# Editing a minibinder against a SnoaL-like protein from Euzebya

Target, a SnoaL-like domain-containing protein from Euzebya (possibly just one domain of it): MSDPTHEAVETLVHALNHGGLPEILDAFTDDAVFSSDGGIASGRHELAALFDGTLEEPRPRMILRHTERDGNVLHCRATRRFTISDGEQAIGHDVEIRCVFTVVEGAVARVVVDPIQ

Starting minibinder, 83 residues: SFKKDVDEFLEIAIEKFKENGLDPEENRLIILVEALKFISLYYVFGPGGKEIFYDQLKKNRNEEIVKIIKEAVEEFMERVKKR

Predicted structure:
Amino acid sequence: MSDPTHEAVETLVHALNHGGLPEILDAFTDDAVFSSDGGIASGRHELAALFDGTLEEPRPRMILRHTERDGNVLHCRATRRFTISDGEQAIGHDVEIRCVFTVVEGAVARVVVDPIQ
Amino acid sequence: SFKKDVDEFLEIAIEKFKENGLDPEENRLIILVEALKFISLYYVFGPGGKEIFYDQLKKNRNEEIVKIIKEAVEEFMERVKKR
């Protein structure tokens, strides 16, 4: 594995899509910050609260579409795919985002999420 | 959970449609689509998702629907603050 920045981000995305809360939190550094237009979550407790609501199936998926690495920073275009089901039918909605991941020592230290445009 | 939050918003929106003299069953698809959009944006962007949602809502729906859905969003957000 020749790109530890990309590997750290892929580990986080895999945990978000398929893992449990411990796997998600372990993909972040202890003092990691998740930042978006509407707020910031910092540290393991706030990050746990952020992601705990997304673990029940059908689970929101994160799909990386395009990535560009600049040192320890990965600039991504991604889709967050949400689904609901009433037992017989499912509907979905995709949110297109731009994500910037900062990786430190093999784990994600910062995520900034913005709308595309 | 995401599904639980969508369901809670649906309940609020149904009541807001009734309070404003509109039949929730006739507007079922609108309510469901906007609930999914709002809660998705809230999950991705947190509180800032509300403003993104409002900008999209105004572009896509008539003034009456916008008003009613905004009332539901505000009540939903108030309930979340009390959790």

The site centered on the target's strands, where hydrophobic Phe82, Ile84, Ile91, Val95 and Ile97 lay alongside Arg80 and His93. Target loops added Gly38, Glu56 and Pro115. The binder laid helix 2 across the strands, while its N-terminus and helix 1 reached target Glu56, Phe82 and Ile84.

All structures and binding outcomes here were predicted computationally, and none was measured in an experiment. Each candidate was built from and compared with the parent, the best design up to that point.

## Phenylalanine 2 to asparagine, leucine 36 to lysine

Binder Phe2 in helix 1 and Leu36 in helix 2 both rested against target Phe82 and Ile84, and Leu36 also reached Ile91, Gly92 and His93. With both replaced, the candidate was a far poorer predicted binder and could not be placed reliably on the target. Putting polar groups against a greasy patch probably explained this, though either edit could have been responsible.

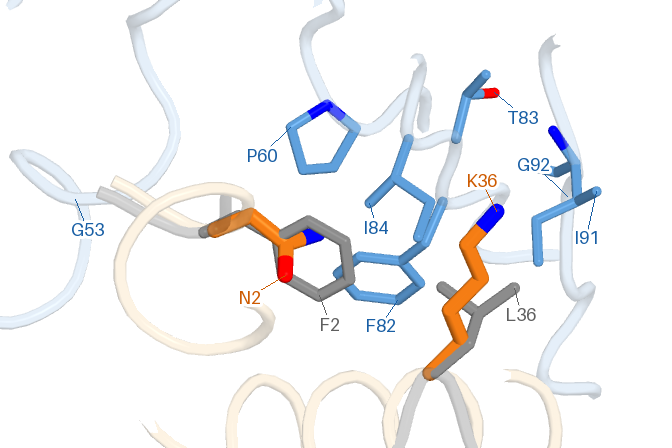
Leucine 36 to lysine and phenylalanine 2 to asparagine, overlaid on the parent's pose near target Phe82, Ile84 and Ile91, with old side chains gray, new ones orange and target residues blue. Here and below, any dashes link polar atoms that lie close in one sampled model; some don't hold up in repeat predictions, and the text doesn't count them.

## Alanine 13 to leucine, glycine 48 to isoleucine, glutamine 56 to arginine, glutamate 64 to lysine

None of these binder positions, spread over helices 1, 3 and 4, had a consistent target contact. Predicted binding stayed about the same, and the parent was kept. Ile48 met target Asp37, Arg56 grazed Ile116, and binder Ile52 settled against Pro115, while binder Phe45 lost its backbone hydrogen bond to target Gly38. These peripheral changes may have been minor or offsetting.

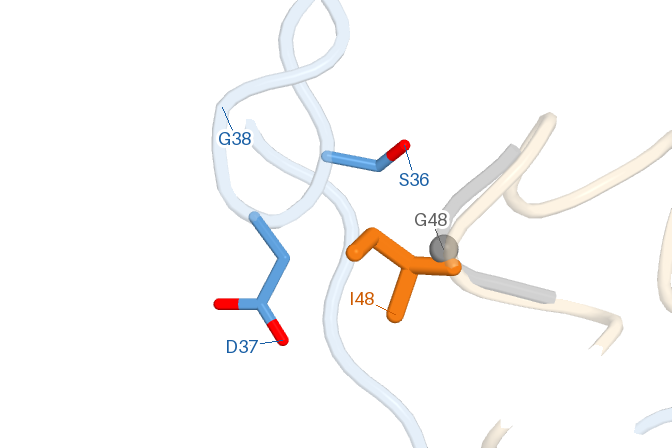
Glycine 48 to isoleucine, beside target Ser36, Asp37 and Gly38.

## Phenylalanine 2 to tyrosine, aspartate 55 to glutamate

Binder Phe2 contacted target Phe82 and Ile84 and shared a backbone hydrogen bond with Gly53, whereas Asp55 in helix 3 had no regular partner. The edits made little difference to predicted binding and were not kept. Tyr2 lost the Gly53 bond but retained both hydrophobic contacts, suggesting that either aromatic ring could do that job.

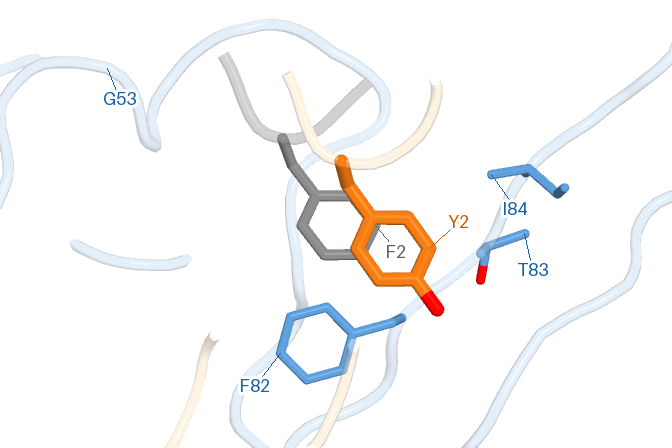
Phenylalanine 2 to tyrosine, near target Gly53, Phe82 and Ile84.

## Lysine 37 to phenylalanine, serine 40 to leucine

In binder helix 2, Lys37 lay against target His93, and Ser40 against Phe82. Making both hydrophobic was predicted to impair binding severely, and no dependable bound arrangement emerged. Leucine may have been too bulky for the space serine occupied, but its effect was not separated from the phenylalanine's.

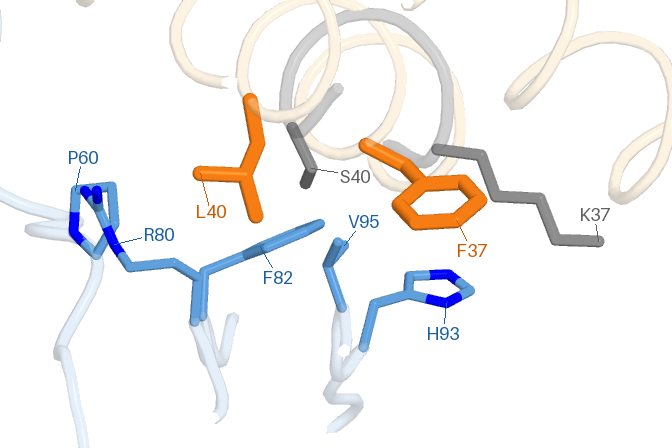
Serine 40 to leucine and lysine 37 to phenylalanine, with target Phe82, His93 and Val95.

## Leucine 36 to methionine, serine 40 to tryptophan, valine 44 to phenylalanine, phenylalanine 45 to isoleucine

These residues formed much of helix 2's contact face, stretching from target Ile84 and Ile91 across Phe82 and Val95 to Pro115. The candidate was a much poorer predicted binder. Its position on the target was uncertain, so crowding by Trp40 and Phe44 was only a plausible guess at the cause.

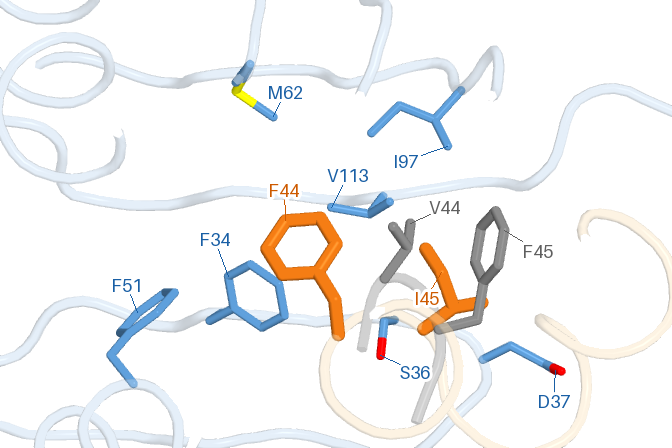
Valine 44 to phenylalanine and phenylalanine 45 to isoleucine, with target Phe34, Ile97 and Val113.

## Serine 1 to glycine, proline 47 to lysine

The binder's terminal Ser1 hydrogen-bonded to target Glu56, and Pro47 in helix 3 brushed Gly38. Predicted binding was essentially unchanged, so the parent stayed. Gly1 only skimmed target Gly53 and Glu56, Lys47 still brushed Gly38, and binder Ile52 gained contact with Pro115. The lost hydrogen bond was probably worth little, as is common where water competes for the same groups.

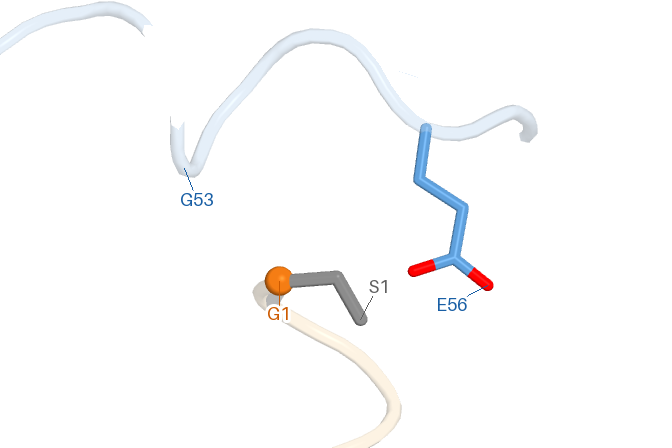
Serine 1 to glycine, next to target Gly53 and Glu56.

## Valine 44 to alanine, phenylalanine 45 to tyrosine

At the end of helix 2, binder Val44 touched target Arg80, Phe82 and Val95, while Phe45 touched Val95, Ile97, Asp114 and Pro115. The pair of edits was predicted to impair binding. Ala44 no longer reached Arg80. Tyr45 hydrogen-bonded to the target's Glu96 backbone but lost Asp114 and the backbone bond to Gly38. The new bond apparently did not make up for these losses.

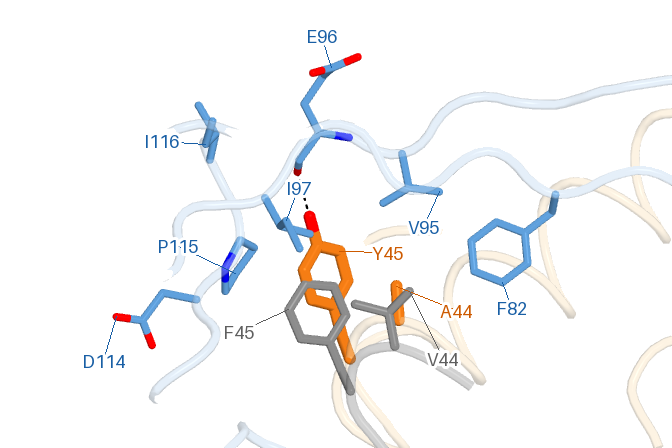
Phenylalanine 45 to tyrosine and valine 44 to alanine, near target Val95, Glu96 and Pro115.

## Leucine 32 to asparagine, phenylalanine 45 to leucine

Binder Leu32 in helix 2 covered target Ile84 and Ile91, and Phe45 sat among Val95, Ile97, Asp114 and Pro115. The result was a poorer predicted binder. Asn32 hardly reached the two isoleucines, and the Leu45 side chain retained only Pro115. Reduced hydrophobic burial was a likely cause, although this candidate could not show which position mattered.

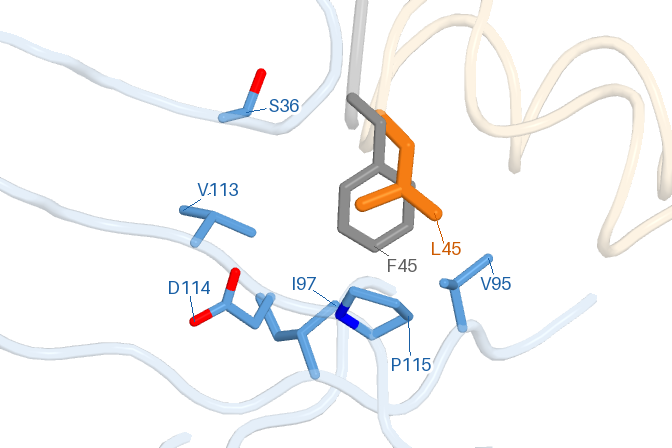
Phenylalanine 45 to leucine, near target Val95, Ile97 and Pro115.

## Leucine 32 to glutamate, leucine 36 to phenylalanine, phenylalanine 45 to isoleucine, isoleucine 52 to proline

Both binder leucines lay on target Ile84 and Ile91. Phe45 contacted the patch around target Pro115, which Ile52 in helix 3 touched lightly. These edits were predicted to impair binding greatly, leaving no trustworthy placement. A charge beside hydrophobic residues and a proline within a helix were both reasonable suspects.

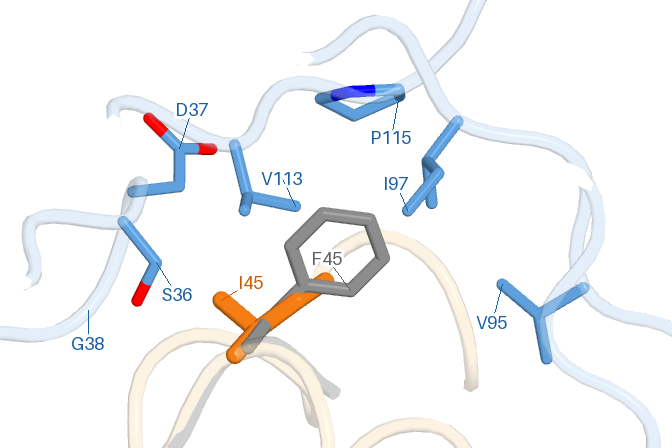
Phenylalanine 45 to isoleucine, overlaid on the parent's pose near target Val95, Ile97 and Pro115.

## Leucine 29 to arginine, valine 44 to threonine

In binder helix 2, Leu29 had no lasting target contact, while Val44 met Arg80, Phe82 and Val95. This candidate was a better predicted binder and became the parent. Arg29 grazed target Asp86 and Ile91, and Thr44 stayed against Arg80 and Val95. Binder Tyr43 gained a backbone hydrogen bond to Arg80, and Ile52 met Pro115. Threonine keeps valine's branched shape but adds a hydroxyl, which may have suited the neighboring target arginine, though neither edit was tested alone.

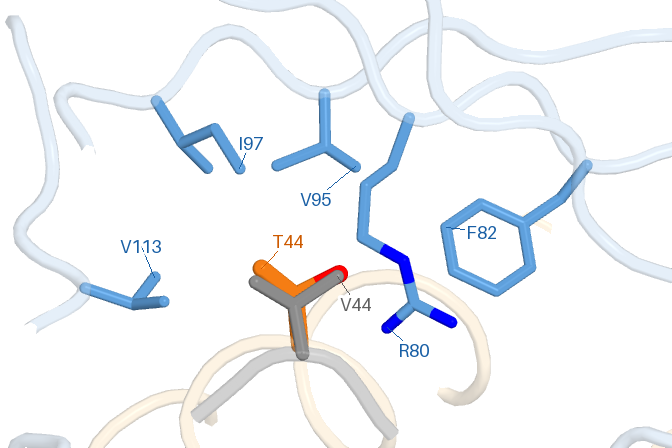
Valine 44 to threonine, beside target Arg80, Phe82 and Val95.

## Phenylalanine 2 to tyrosine, leucine 10 to valine, glycine 48 to lysine, lysine 58 to arginine

Of these binder residues, only Phe2 consistently touched the target, at Gly53, Phe82 and Ile84. Together the edits were predicted to improve binding, and all were carried forward.

Tyr2 now lay along target Pro58, Arg59, Pro60, Phe82 and Thr83, hydrogen-bonding to the Thr83 backbone, while Lys48 brushed Asp37. Binder Lys3 reached Pro58 and Thr44 hydrogen-bonded to Arg80, although Ser1 and Tyr43 lost their hydrogen bonds. The tyrosine's new seat probably helped, but the same edit had brought no gain earlier, so any benefit seemed to depend on the surrounding sequence.

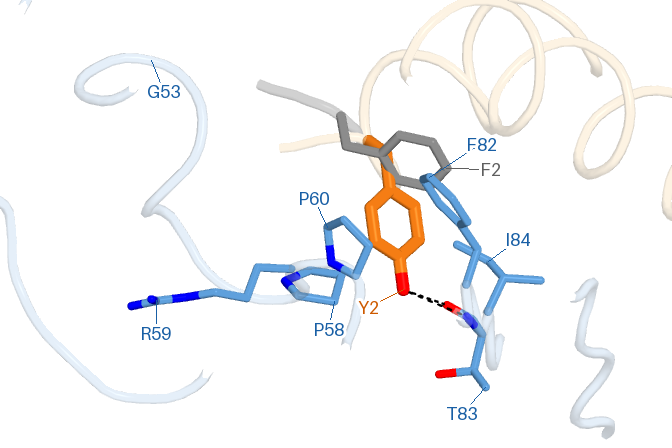
Phenylalanine 2 to tyrosine, with target Pro58, Arg59, Pro60, Phe82 and Thr83.

## Serine 1 to methionine, valine 33 to isoleucine, tyrosine 43 to methionine, proline 47 to histidine

Binder Ser1 contacted target Glu56 and Tyr43 contacted Phe82, while Val33 and Pro47 skimmed Ile91 and Gly38, respectively. The edits yielded a poorer predicted binder. Met1 touched target Gly53 and made a backbone hydrogen bond with Glu56, and Ile33 and Met43 kept their predecessors' partners. His47 had no stable contact, and binder Thr44 lost its packing against Arg80. That loss, or removal of the aromatic ring at 43, may have contributed.

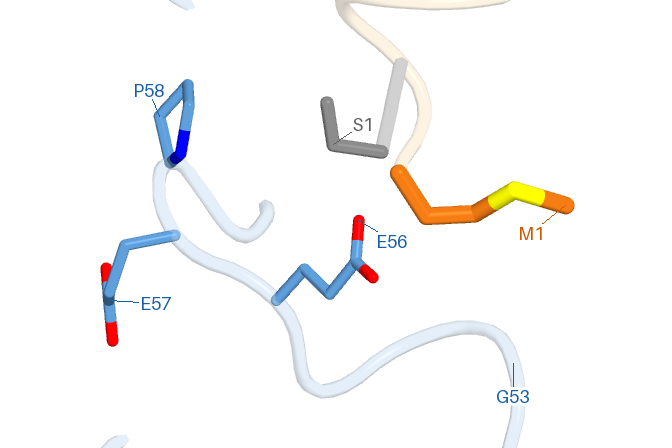
Serine 1 to methionine, near target Gly53, Glu56 and Pro58.

## Serine 1 to alanine, leucine 36 to lysine, serine 40 to asparagine, phenylalanine 45 to leucine

In the parent, Ser1 met target Glu56, Leu36 the Ile84 and Ile91 patch, Ser40 met Phe82, and Phe45 the Pro115 region. The candidate was a far poorer predicted binder. It shifted on the target, pulling Tyr2 away from Pro58, Arg59 and Pro60. Lys36 hydrogen-bonded to the target's Ser85 backbone and Asn40 to His93, and binder Arg29 formed a salt bridge with Asp86. These polar links apparently could not replace the lost packing.

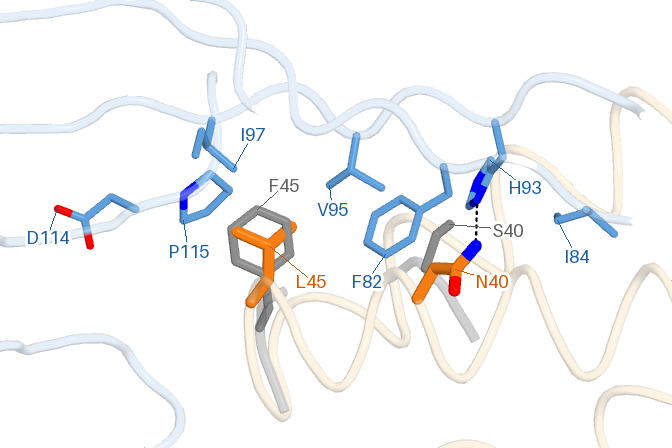
Phenylalanine 45 to leucine and serine 40 to asparagine, with target Phe82, His93 and Pro115.

## Serine 1 to asparagine, tyrosine 2 to isoleucine, arginine 28 to histidine, lysine 37 to leucine

Binder Tyr2 bridged the target's Pro58 loop and Thr83 strand. Ser1 touched target Glu56, Arg28 grazed Asp86, and Lys37 lay against His93. Replacing them was predicted to impair binding sharply. Asn1 hydrogen-bonded to Glu56, Leu37 kept His93, and His28 had no regular partner. Ile2 held only Pro60 and Phe82, making the loss of tyrosine's ring and hydrogen bond the likeliest explanation.

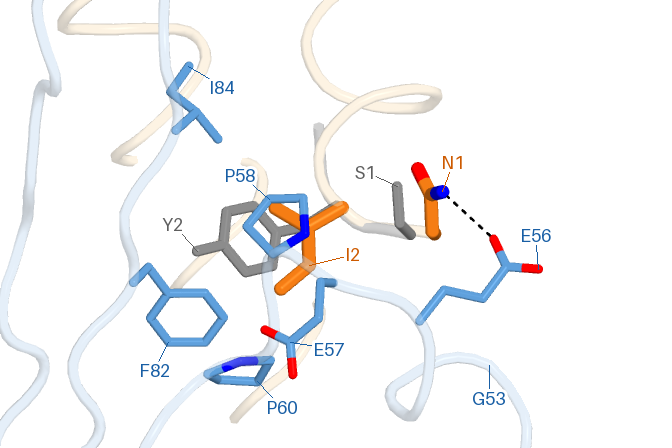
Tyrosine 2 to isoleucine and serine 1 to asparagine, near target Glu56, Pro60 and Phe82.

## Tyrosine 2 to glutamine, leucine 36 to glutamine

Binder Tyr2 and Leu36 both touched target Phe82, extending to the Pro58 loop and the Ile91 strand, respectively. With glutamine at both positions, the design was a much poorer predicted binder. Its pose moved, Gln2 made only glancing contacts, and Gln36 kept just Ile84 while hydrogen-bonding to the target's Ser85 backbone. Flexible amides were probably poor substitutes for broad nonpolar surfaces.

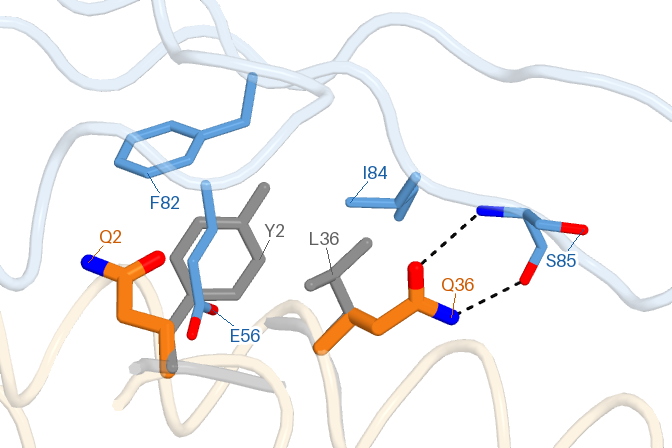
Tyrosine 2 and leucine 36 to glutamine, with the parent overlaid on the new pose near target Phe82, Ile84 and Ser85.

## Arginine 28 to alanine, leucine 32 to methionine, phenylalanine 45 to leucine, lysine 48 to glutamate

Binder Arg28 and Lys48 lightly touched target Asp86 and Asp37, respectively. Leu32 contacted Ile91, and Phe45 met Val95, Ile97, Asp114 and Pro115. Predicted binding was about level with the parent, which was retained. Ala28 lost contact, Met32 kept Ile91, and Leu45 kept only Pro115. Glu48 reached Pro115 and made a backbone hydrogen bond to Asp37, despite their like charges. Gains may have balanced losses, or the ring at 45 mattered less than its contacts suggested.

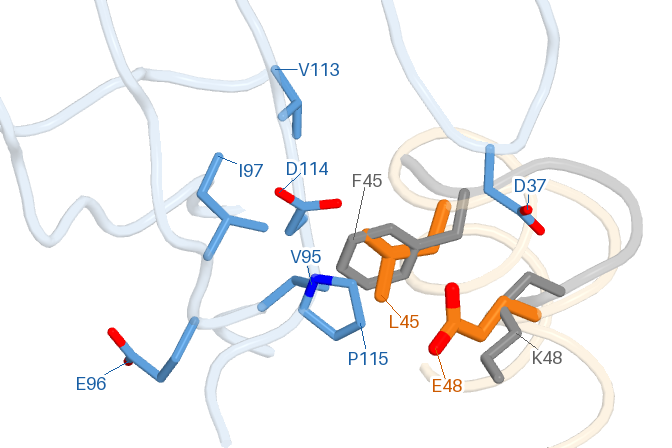
Phenylalanine 45 to leucine and lysine 48 to glutamate, with target Asp37, Val95 and Pro115.

## Arginine 29 to glutamine, phenylalanine 45 to histidine

Binder Arg29 skimmed target Gln89 and Ile91, while Phe45 lay against Val95, Ile97, Asp114 and Pro115. The edits were predicted to improve binding, and this candidate became the parent. Gln29 had no consistent contact, His45 touched only Pro115, and binder Lys48 gained contact with that proline too. These contacts did not readily explain the improvement.

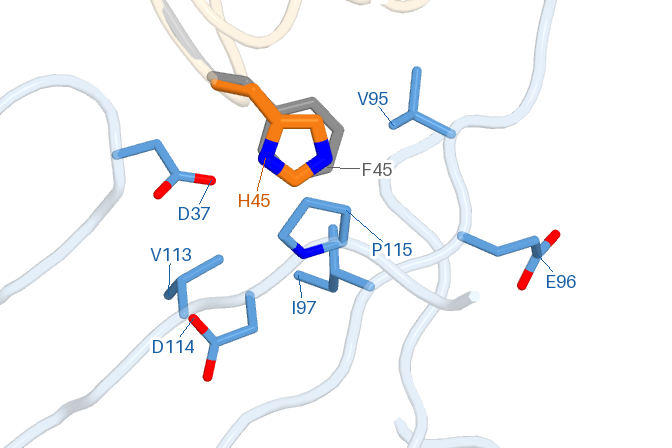
Phenylalanine 45 to histidine, near target Val95, Ile97 and Pro115.

## Serine 1 to arginine, proline 47 to glutamine

Binder Ser1 rested against target Glu56, and Pro47 just reached Asp37. This candidate was a far poorer predicted binder. Arg1 only grazed target Gly53, Glu56 and Pro58, forming no salt bridge, and Gln47 had no lasting partner. Such small contact changes left the size of the drop unexplained.

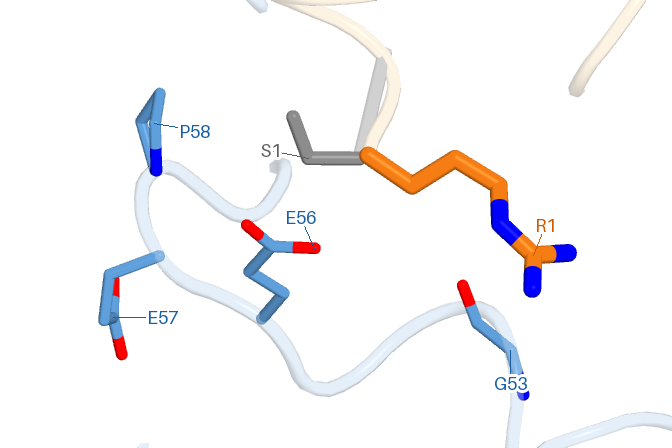
Serine 1 to arginine, beside target Gly53, Glu56 and Pro58.

## The best design and what the target favored

The best design came from the candidate with arginine 29 to glutamine and phenylalanine 45 to histidine: SYKKDVDEFVEIAIEKFKENGLDPEENRQIILVEALKFISLYYTHGPKGKEIFYDQLRKNRNEEIVKIIKEAVEEFMERVKKR

It was a far better predicted binder than the start, with a confidently modelled interface. Its new residues were Tyr2, Val10, Gln29, Thr44, His45, Lys48 and Arg58.

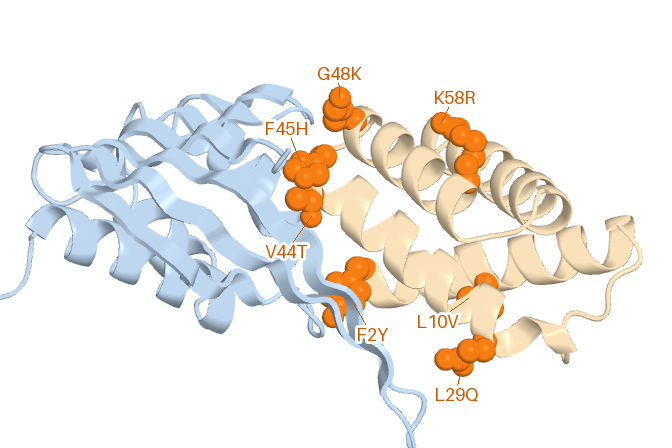
The whole final complex, with the target pale blue, the binder pale orange and side chains that differ from the start as orange spheres.

Because edits always came in groups, the preferences of single positions remained inferences. The predictions favored an aromatic residue at binder position 2, with tyrosine able to span the target's Pro58 loop and Phe82 while bonding to the Thr83 backbone. They also favored leucine at 36 against target Ile84 and Ile91, small serine at 40 and tyrosine at 43 against Phe82, lysine at 37 beside His93, and threonine at 44 beside Arg80. Binder His45, Lys48 and Ile52 gathered around target Pro115, and position 45 did not need a large hydrophobic ring.

The predictions disfavored candidates with nonaromatic residues at binder position 2, polar or charged ones at 32 or 36, added bulk at 40 and 44, or proline at 52. Extra hydrogen bonds did not rescue predicted binding when the central hydrophobic packing was lost.